Nanobody variants against an Aurantimonadaceae aldolase

This largely helical site on an Aurantimonadaceae aldolase mixes greasy side chains with charged ones. A binder has to cover nonpolar surface without stranding charges away from water or a partner.

Target, possibly one domain of the protein: MSLRDRGDDFEARFAHDADLRFRVESRATKLLGLWAAGRLGRSGDPAETYAADLVRHDLGAAGSDDVVDKVTADLAGQASREEVVRQLGAARLEAERQIRAQ

Starting nanobody (VHH): QVQLVETGGGSVQAGDSLTLSCAASERIEDIIYMGWYRQVPGKEREPVAALIIASGRTNYADSVEGRFTISRDNAKNTMYLRMSSLKPEDTAVYYCAALILAPRDIDKFYWGQGTQVTVSS

Folding the sequences together gives this model.
């Protein structure tokens, strides 16, 4: 899946249903952001701010940007891109669990 | 606690226009997604229009594209759906919805109470 295809997927899902799929993906991005903030030594409000900004970045006008690339760059060598990919995958599984447990 | 209040519904003739409003109790800047849905009794609620707040991008159901326009006014915390060239098949209860990022909690999806739109032939 290309970066452009991923961006198009978000737009298509916003047009279809704002329920499960959209909620899982936006929650997954927030969870990824909280993990990354923790690696940067942030907690509480600073961590929540980073994560919320990451969600907005992922949904923004530059929707072709890969959220993995942004997080990898923000971490500046504190985690590899491969680790960020693994964390996004884990975040997606946890996001789905959280949304379904509602 | 977030509240969404729809107004602007009513009865009109085919070909007429209506504008629906959705006022939010929270600032729109704290919302990541807003949308309009509609429901005919006995059928599932279906998406009509979507607005992604950060990008300003909009999407529409095929059945309304070219006829409906979603927009917002951040100063009034209000989203709009301008509906033109209305058809009898547009008759439904229209709901606005929003997804809001919640600090330290799971993000919440909120629905308004609905406003009836009736289009007579």
């Amino acid at each position: 899946m290309s970066l452009r295809d991923r961006g198009d997927d978000f737009e298509a899902r916003f047009a279809h249903d704002a329920d499960l799929r959209f909620r899982v993906e936006s929650r997954a991005t927030k969870l990824l952001g909280l993990w990354a903030a923790g690696r940067l030594g942030r907690s509480g409000d600073p961590a929540e701010t980073y994560a919320a900004d990451l969600v907005r970045h992922d949904l923004g006008a530059a929707g072709s940007d890969d959220v993995v690339d942004k997080v990898t760059a923000d971490l500046a060598g504190q985690a590899s891109r491969e680790e960020v990919v693994r964390q996004l995958g884990a975040a997606r599984l946890e996001a789905e669990r959280q949304i379904r447990a509602q | 606690q977030v509240q969404l209040v729809e107004t602007g519904g009513g009865s009109v003739q085919a070909g007429d226009s209506l504008t629906l409003s959705c006022a939010a109790s929270e600032r729109i800047e704290d919302i990541i997604y807003m949308g309009w849905y509609r429901q005919v009794p006995g059928k599932e609620r279906e998406p009509v229009a979507a607005l992604i707040i950060a990008s300003g991008r909009t999407n529409y159901a095929d059945s309304v594209e070219g006829r409906f326009t979603i927009s917002r006014d951040n100063a009034k915390n209000t989203m709009y759906l301008r509906m033109s060239s209305l058809k009898p098949e547009d008759t439904a209860v229209y709901y606005c919805a929003a997804l809001i990022l919640a600090p330290r909690d799971i993000d919440k999806f909120y629905w308004g109470q609905g406003t009836q739109v009736t289009v007579s032939s």

All structures here are computed models, and the binding outcomes are predicted from them, not measured. Numbering runs sequentially along each chain rather than by an antibody scheme. Each mutation is made in the binder, on the best design so far, and judged against that design.

1. Problem: R104->S removes a positive charge from CDR3. The starting design has no reliable pose, so its contacts are unknown. What happens? Solution: Predicted affinity falls, and R104 stays. The variant's pose is also uncertain, so contacts cannot explain the loss.

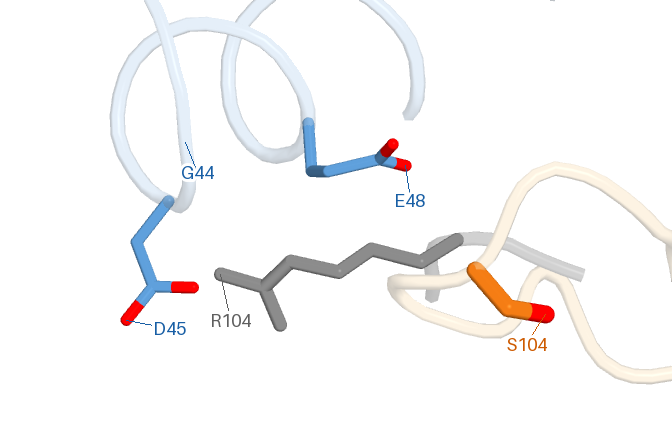
R104->S near target G44, D45 and E48, with the old side chain gray, the new one orange and target residues blue. Each close-up shows one of several predicted models, with close polar atoms joined by dashes; the discussion ignores those that don't recur across predictions.

2. Problem: I106->L moves a branch in a CDR3 side chain whose partners are unknown. Does it matter? Solution: Predicted affinity is about the same, and I106 stays. The two residues are similarly greasy, but with neither design reliably placed, the tie says little.

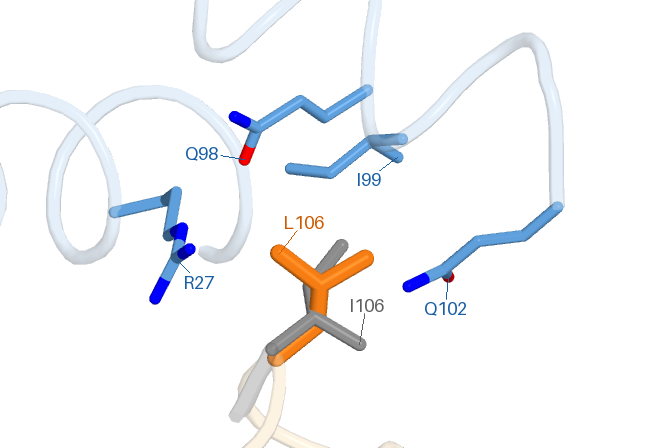
I106->L near target R27, Q98, I99 and Q102.

3. Problem: L101->W puts a large aromatic group in CDR3, where leucine has no assignable contacts. How does it fare? Solution: It comes out behind in the prediction and is dropped. Bulk may be the cause, though the pose is too uncertain to tell.

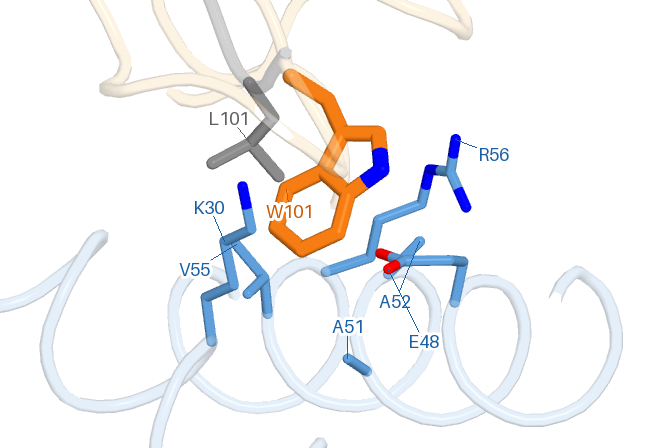
L101->W near target K30, E48, A52, V55 and R56.

4. Problem: I32->F replaces a branched CDR1 residue, also without known partners, with a ring. What follows? Solution: The mutation is expected to reduce affinity, so I32 remains. No dependable pose shows why.

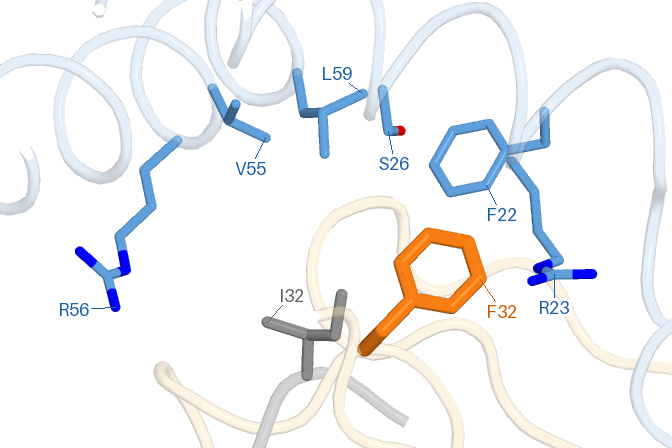
I32->F near target F22, V55, R56 and L59.

5. Problem: S55->W greatly enlarges a CDR2 serine whose contacts are unresolved. Which way does the prediction move? Solution: Predicted affinity falls, and serine is retained. The complex remains too ill-defined to supply a reason.

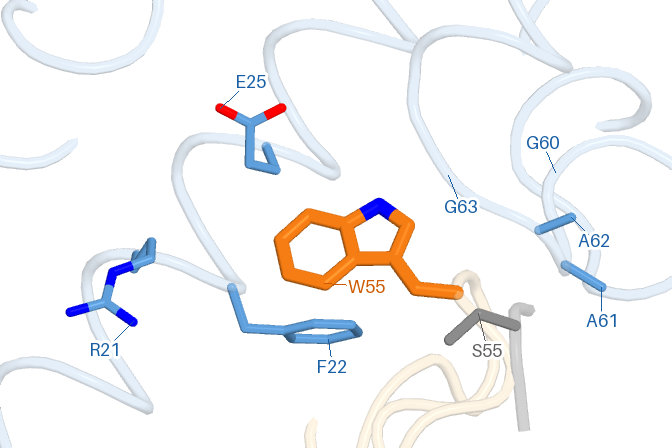
S55->W near target R21, F22, E25 and G60, with the old binder laid onto the new pose.

6. Problem: A54->G deletes a CDR2 methyl group with no established contacts. What is the effect? Solution: Predicted affinity rises sharply, and this becomes the best design so far. A credible pose emerges, in which G54 only grazes target R56. So slight a contact hardly explains the gain; losing the methyl may relieve crowding or let the loop adopt a shape that suits glycine.

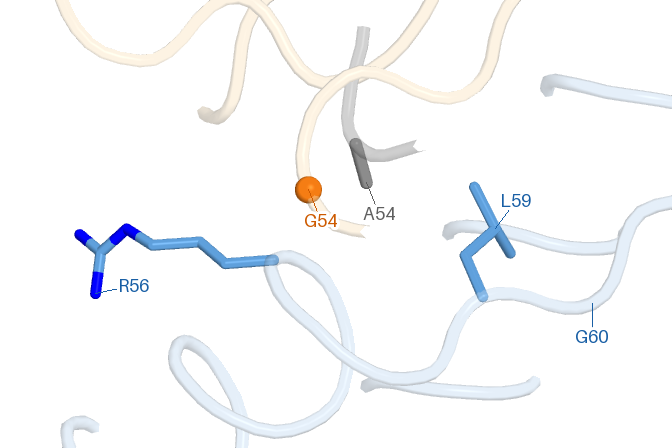
A54->G near target R56, L59 and G60.

7. Problem: With G54 in place, CDR3 residue I106 rests against target R27, Q98 and Q102. What does I106->Q do? Solution: It is expected to reduce affinity greatly and is discarded. The pose becomes unreliable. A greasy residue probably suits the carbon stretches of these polar neighbors, consistent with leucine's earlier tie.

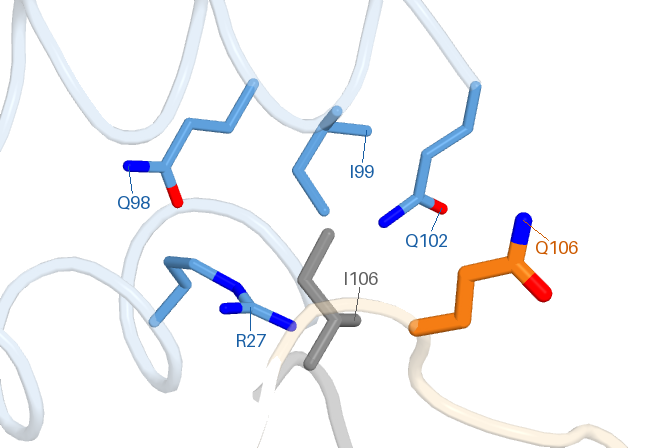
I106->Q near target R27, Q98, I99 and Q102.

8. Problem: D107 in CDR3 forms a hydrogen bond to target S26 and a salt bridge with target K30. How does D107->S compare? Solution: It comes out far behind in the prediction, so D107 stays. No clear pose remains. Serine is neutral and shorter, and probably cannot serve both partners.

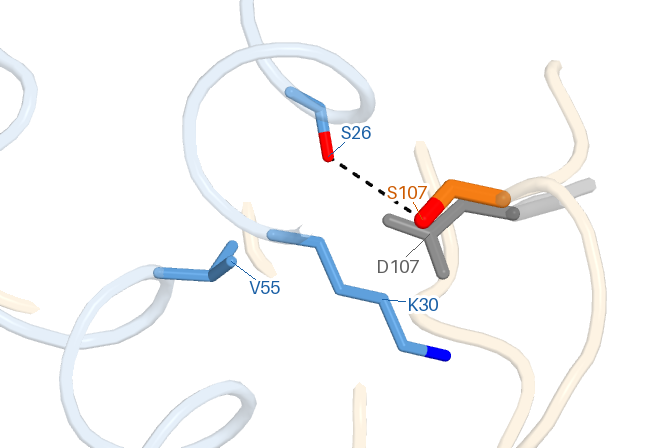
D107->S near target S26, K30 and V55.

9. Problem: The backbone of CDR3 residue A102 hydrogen-bonds to target K30. What follows from A102->K? Solution: Predicted affinity falls steeply, and alanine is kept. The binder loses its defined placement, perhaps because a long, positive side chain disturbs the loop or repels K30.

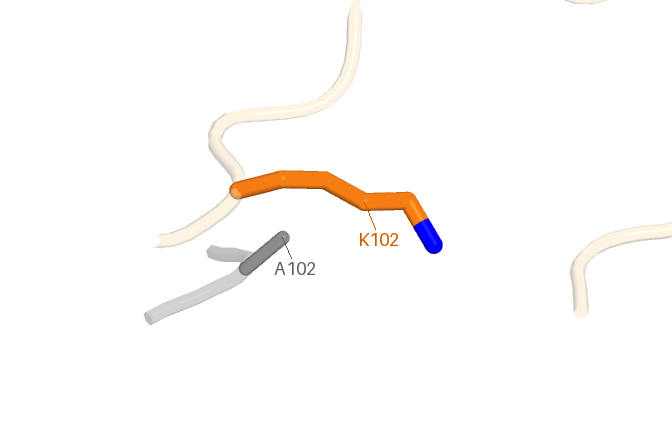
A102->K, with no target residue close enough to be drawn.

10. Problem: D105, also in CDR3, makes a backbone hydrogen bond to target K30. Does D105->Q change the prediction? Solution: The variant comes out far behind and is set aside. Its pose is uncertain. A backbone contact alone does not explain this, but the aspartate side chain may help shape the loop.

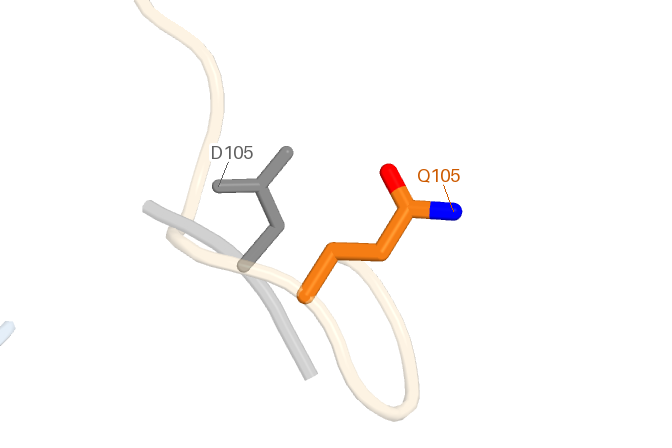
D105->Q, with no target residue within drawing range.

11. Problem: N59 in CDR2 only brushes target A61. How does N59->W fare? Solution: Predicted affinity falls a long way, and N59 remains. The variant has no trustworthy pose; there may be too little room for tryptophan despite the light original contact.

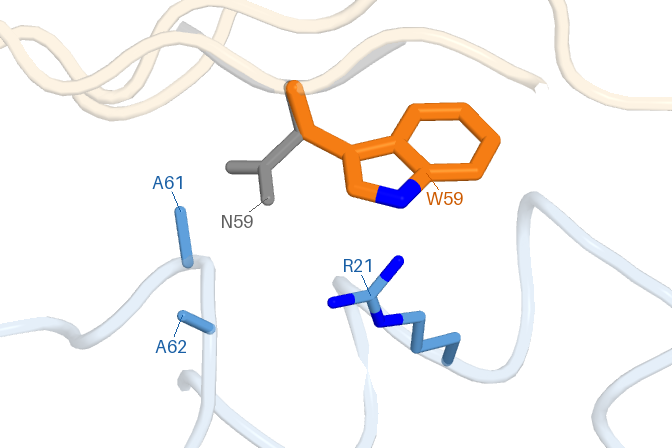
N59->W near target R21, A61 and A62, with the variant laid onto the earlier design's pose.

12. Problem: L101 in CDR3 lies against target A52, V55 and R56. What does L101->Y bring? Solution: It is expected to reduce affinity greatly, so leucine stays. Tyrosine keeps A52 and V55, trades R56 for target K30, and hydrogen-bonds to target E48. Binder R104 exchanges its packing on E48 for a backbone hydrogen bond. Together with the tryptophan result, this suggests that leucine fits better than a large ring, even one that adds hydrogen bonds.

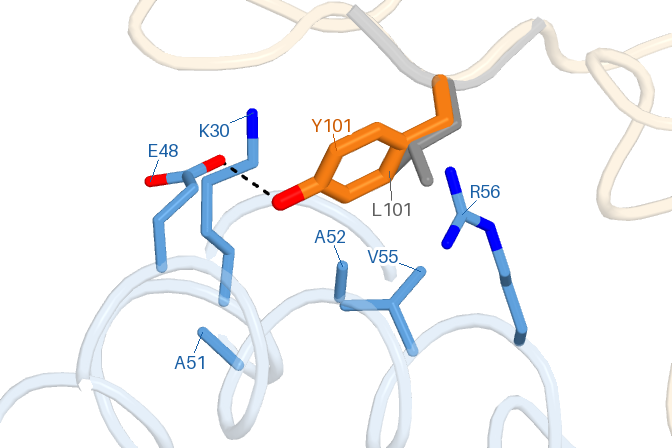
L101->Y near target K30, E48, A52, V55 and R56.

13. Problem: I52 in CDR2 sits against target F22 and L59. What happens with I52->F? Solution: It is expected to enhance affinity greatly, and F52 joins G54 in the best design so far. The ring keeps both partners and reaches target G60. Binder R104 gains a backbone hydrogen bond to target E48. Binder I32 loses target V55, binder E44 loses target H16, and binder R57 loses its salt bridge with target D66. Fuller coverage of the nonpolar patch plausibly outweighs these losses.

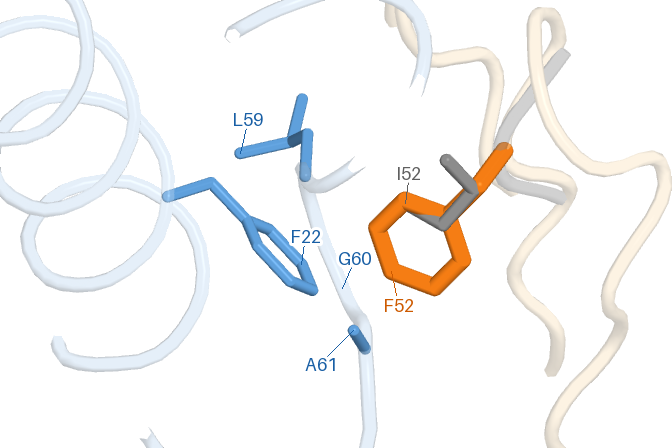
I52->F near target F22, L59, G60 and A61.

14. Problem: Y33 in CDR1 leans on target F22. How does Y33->M compare? Solution: Predicted affinity falls sharply, and tyrosine is retained. The pose is no longer dependable. Flexible methionine probably cannot reproduce the packing between two aromatic rings.

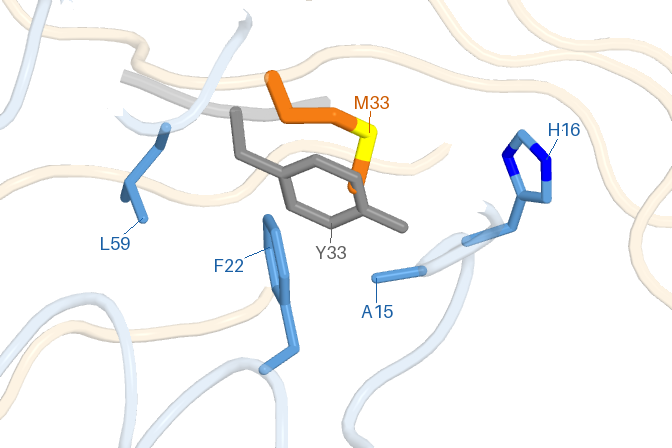
Y33->M near target A15, H16, F22 and L59.

15. Problem: S55 in CDR2 makes only glancing contact with target R56 and H57. What does S55->R do? Solution: Predicted affinity holds roughly level, so serine stays. Arginine lies against H57, hydrogen-bonds to its backbone and forms a salt bridge with target D58. Binder I106 and F109 gain contacts with target I99 and F22, respectively, while binder R104 loses its backbone hydrogen bond to target E48. That loss, plus the cost of ordering arginine and stripping its water, may cancel the gains.

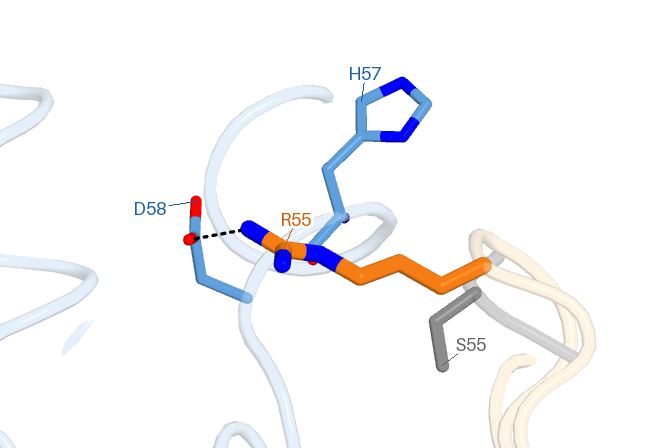
S55->R near target H57 and D58.

16. Problem: I32 in CDR1 now touches target R56 and L59. How does I32->F fare alongside binder F52 and G54? Solution: It comes out far behind in the prediction and is dropped. The pose becomes uncertain. Losses in both backgrounds suggest that the ring fits this position poorly.

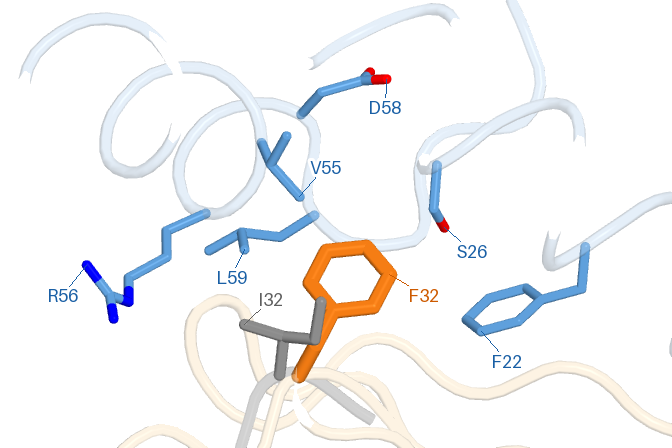
I32->F near target F22, S26, V55, R56, D58 and L59.

The best design overall carries I52->F/A54->G. It comes out far ahead of the start in the prediction, with moderate confidence in its modelled interface.

Final sequence: QVQLVETGGGSVQAGDSLTLSCAASERIEDIIYMGWYRQVPGKEREPVAALFIGSGRTNYADSVEGRFTISRDNAKNTMYLRMSSLKPEDTAVYYCAALILAPRDIDKFYWGQGTQVTVSS

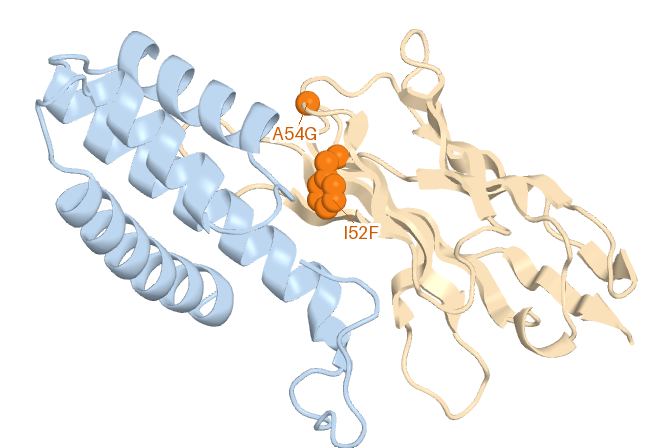
The whole final complex, with the target pale blue, the binder pale orange and side chains that differ from the start as orange spheres.

The predictions favor a binder that surrounds target F22 and L59 with nonpolar packing: aromatic rings at binder positions 33 and 52, supported by I32 and L99, with glycine at 54. In CDR3, they favor leucine at 101 against target A52 and V55, and a greasy side chain at 106 against target R27, Q98 and Q102. The favored polar contacts center on target K30, which meets binder D107 and the backbones of A102 and D105, while binder R104 pairs with target D45.

The predictions disfavor the large aromatics tried at binder positions 32, 55, 59 and 101, methionine at 33, lysine at 102, glutamine at 106, and the neutral replacements tried at 104, 105 and 107. Extra hydrogen bonds or salt bridges do not by themselves raise predicted affinity.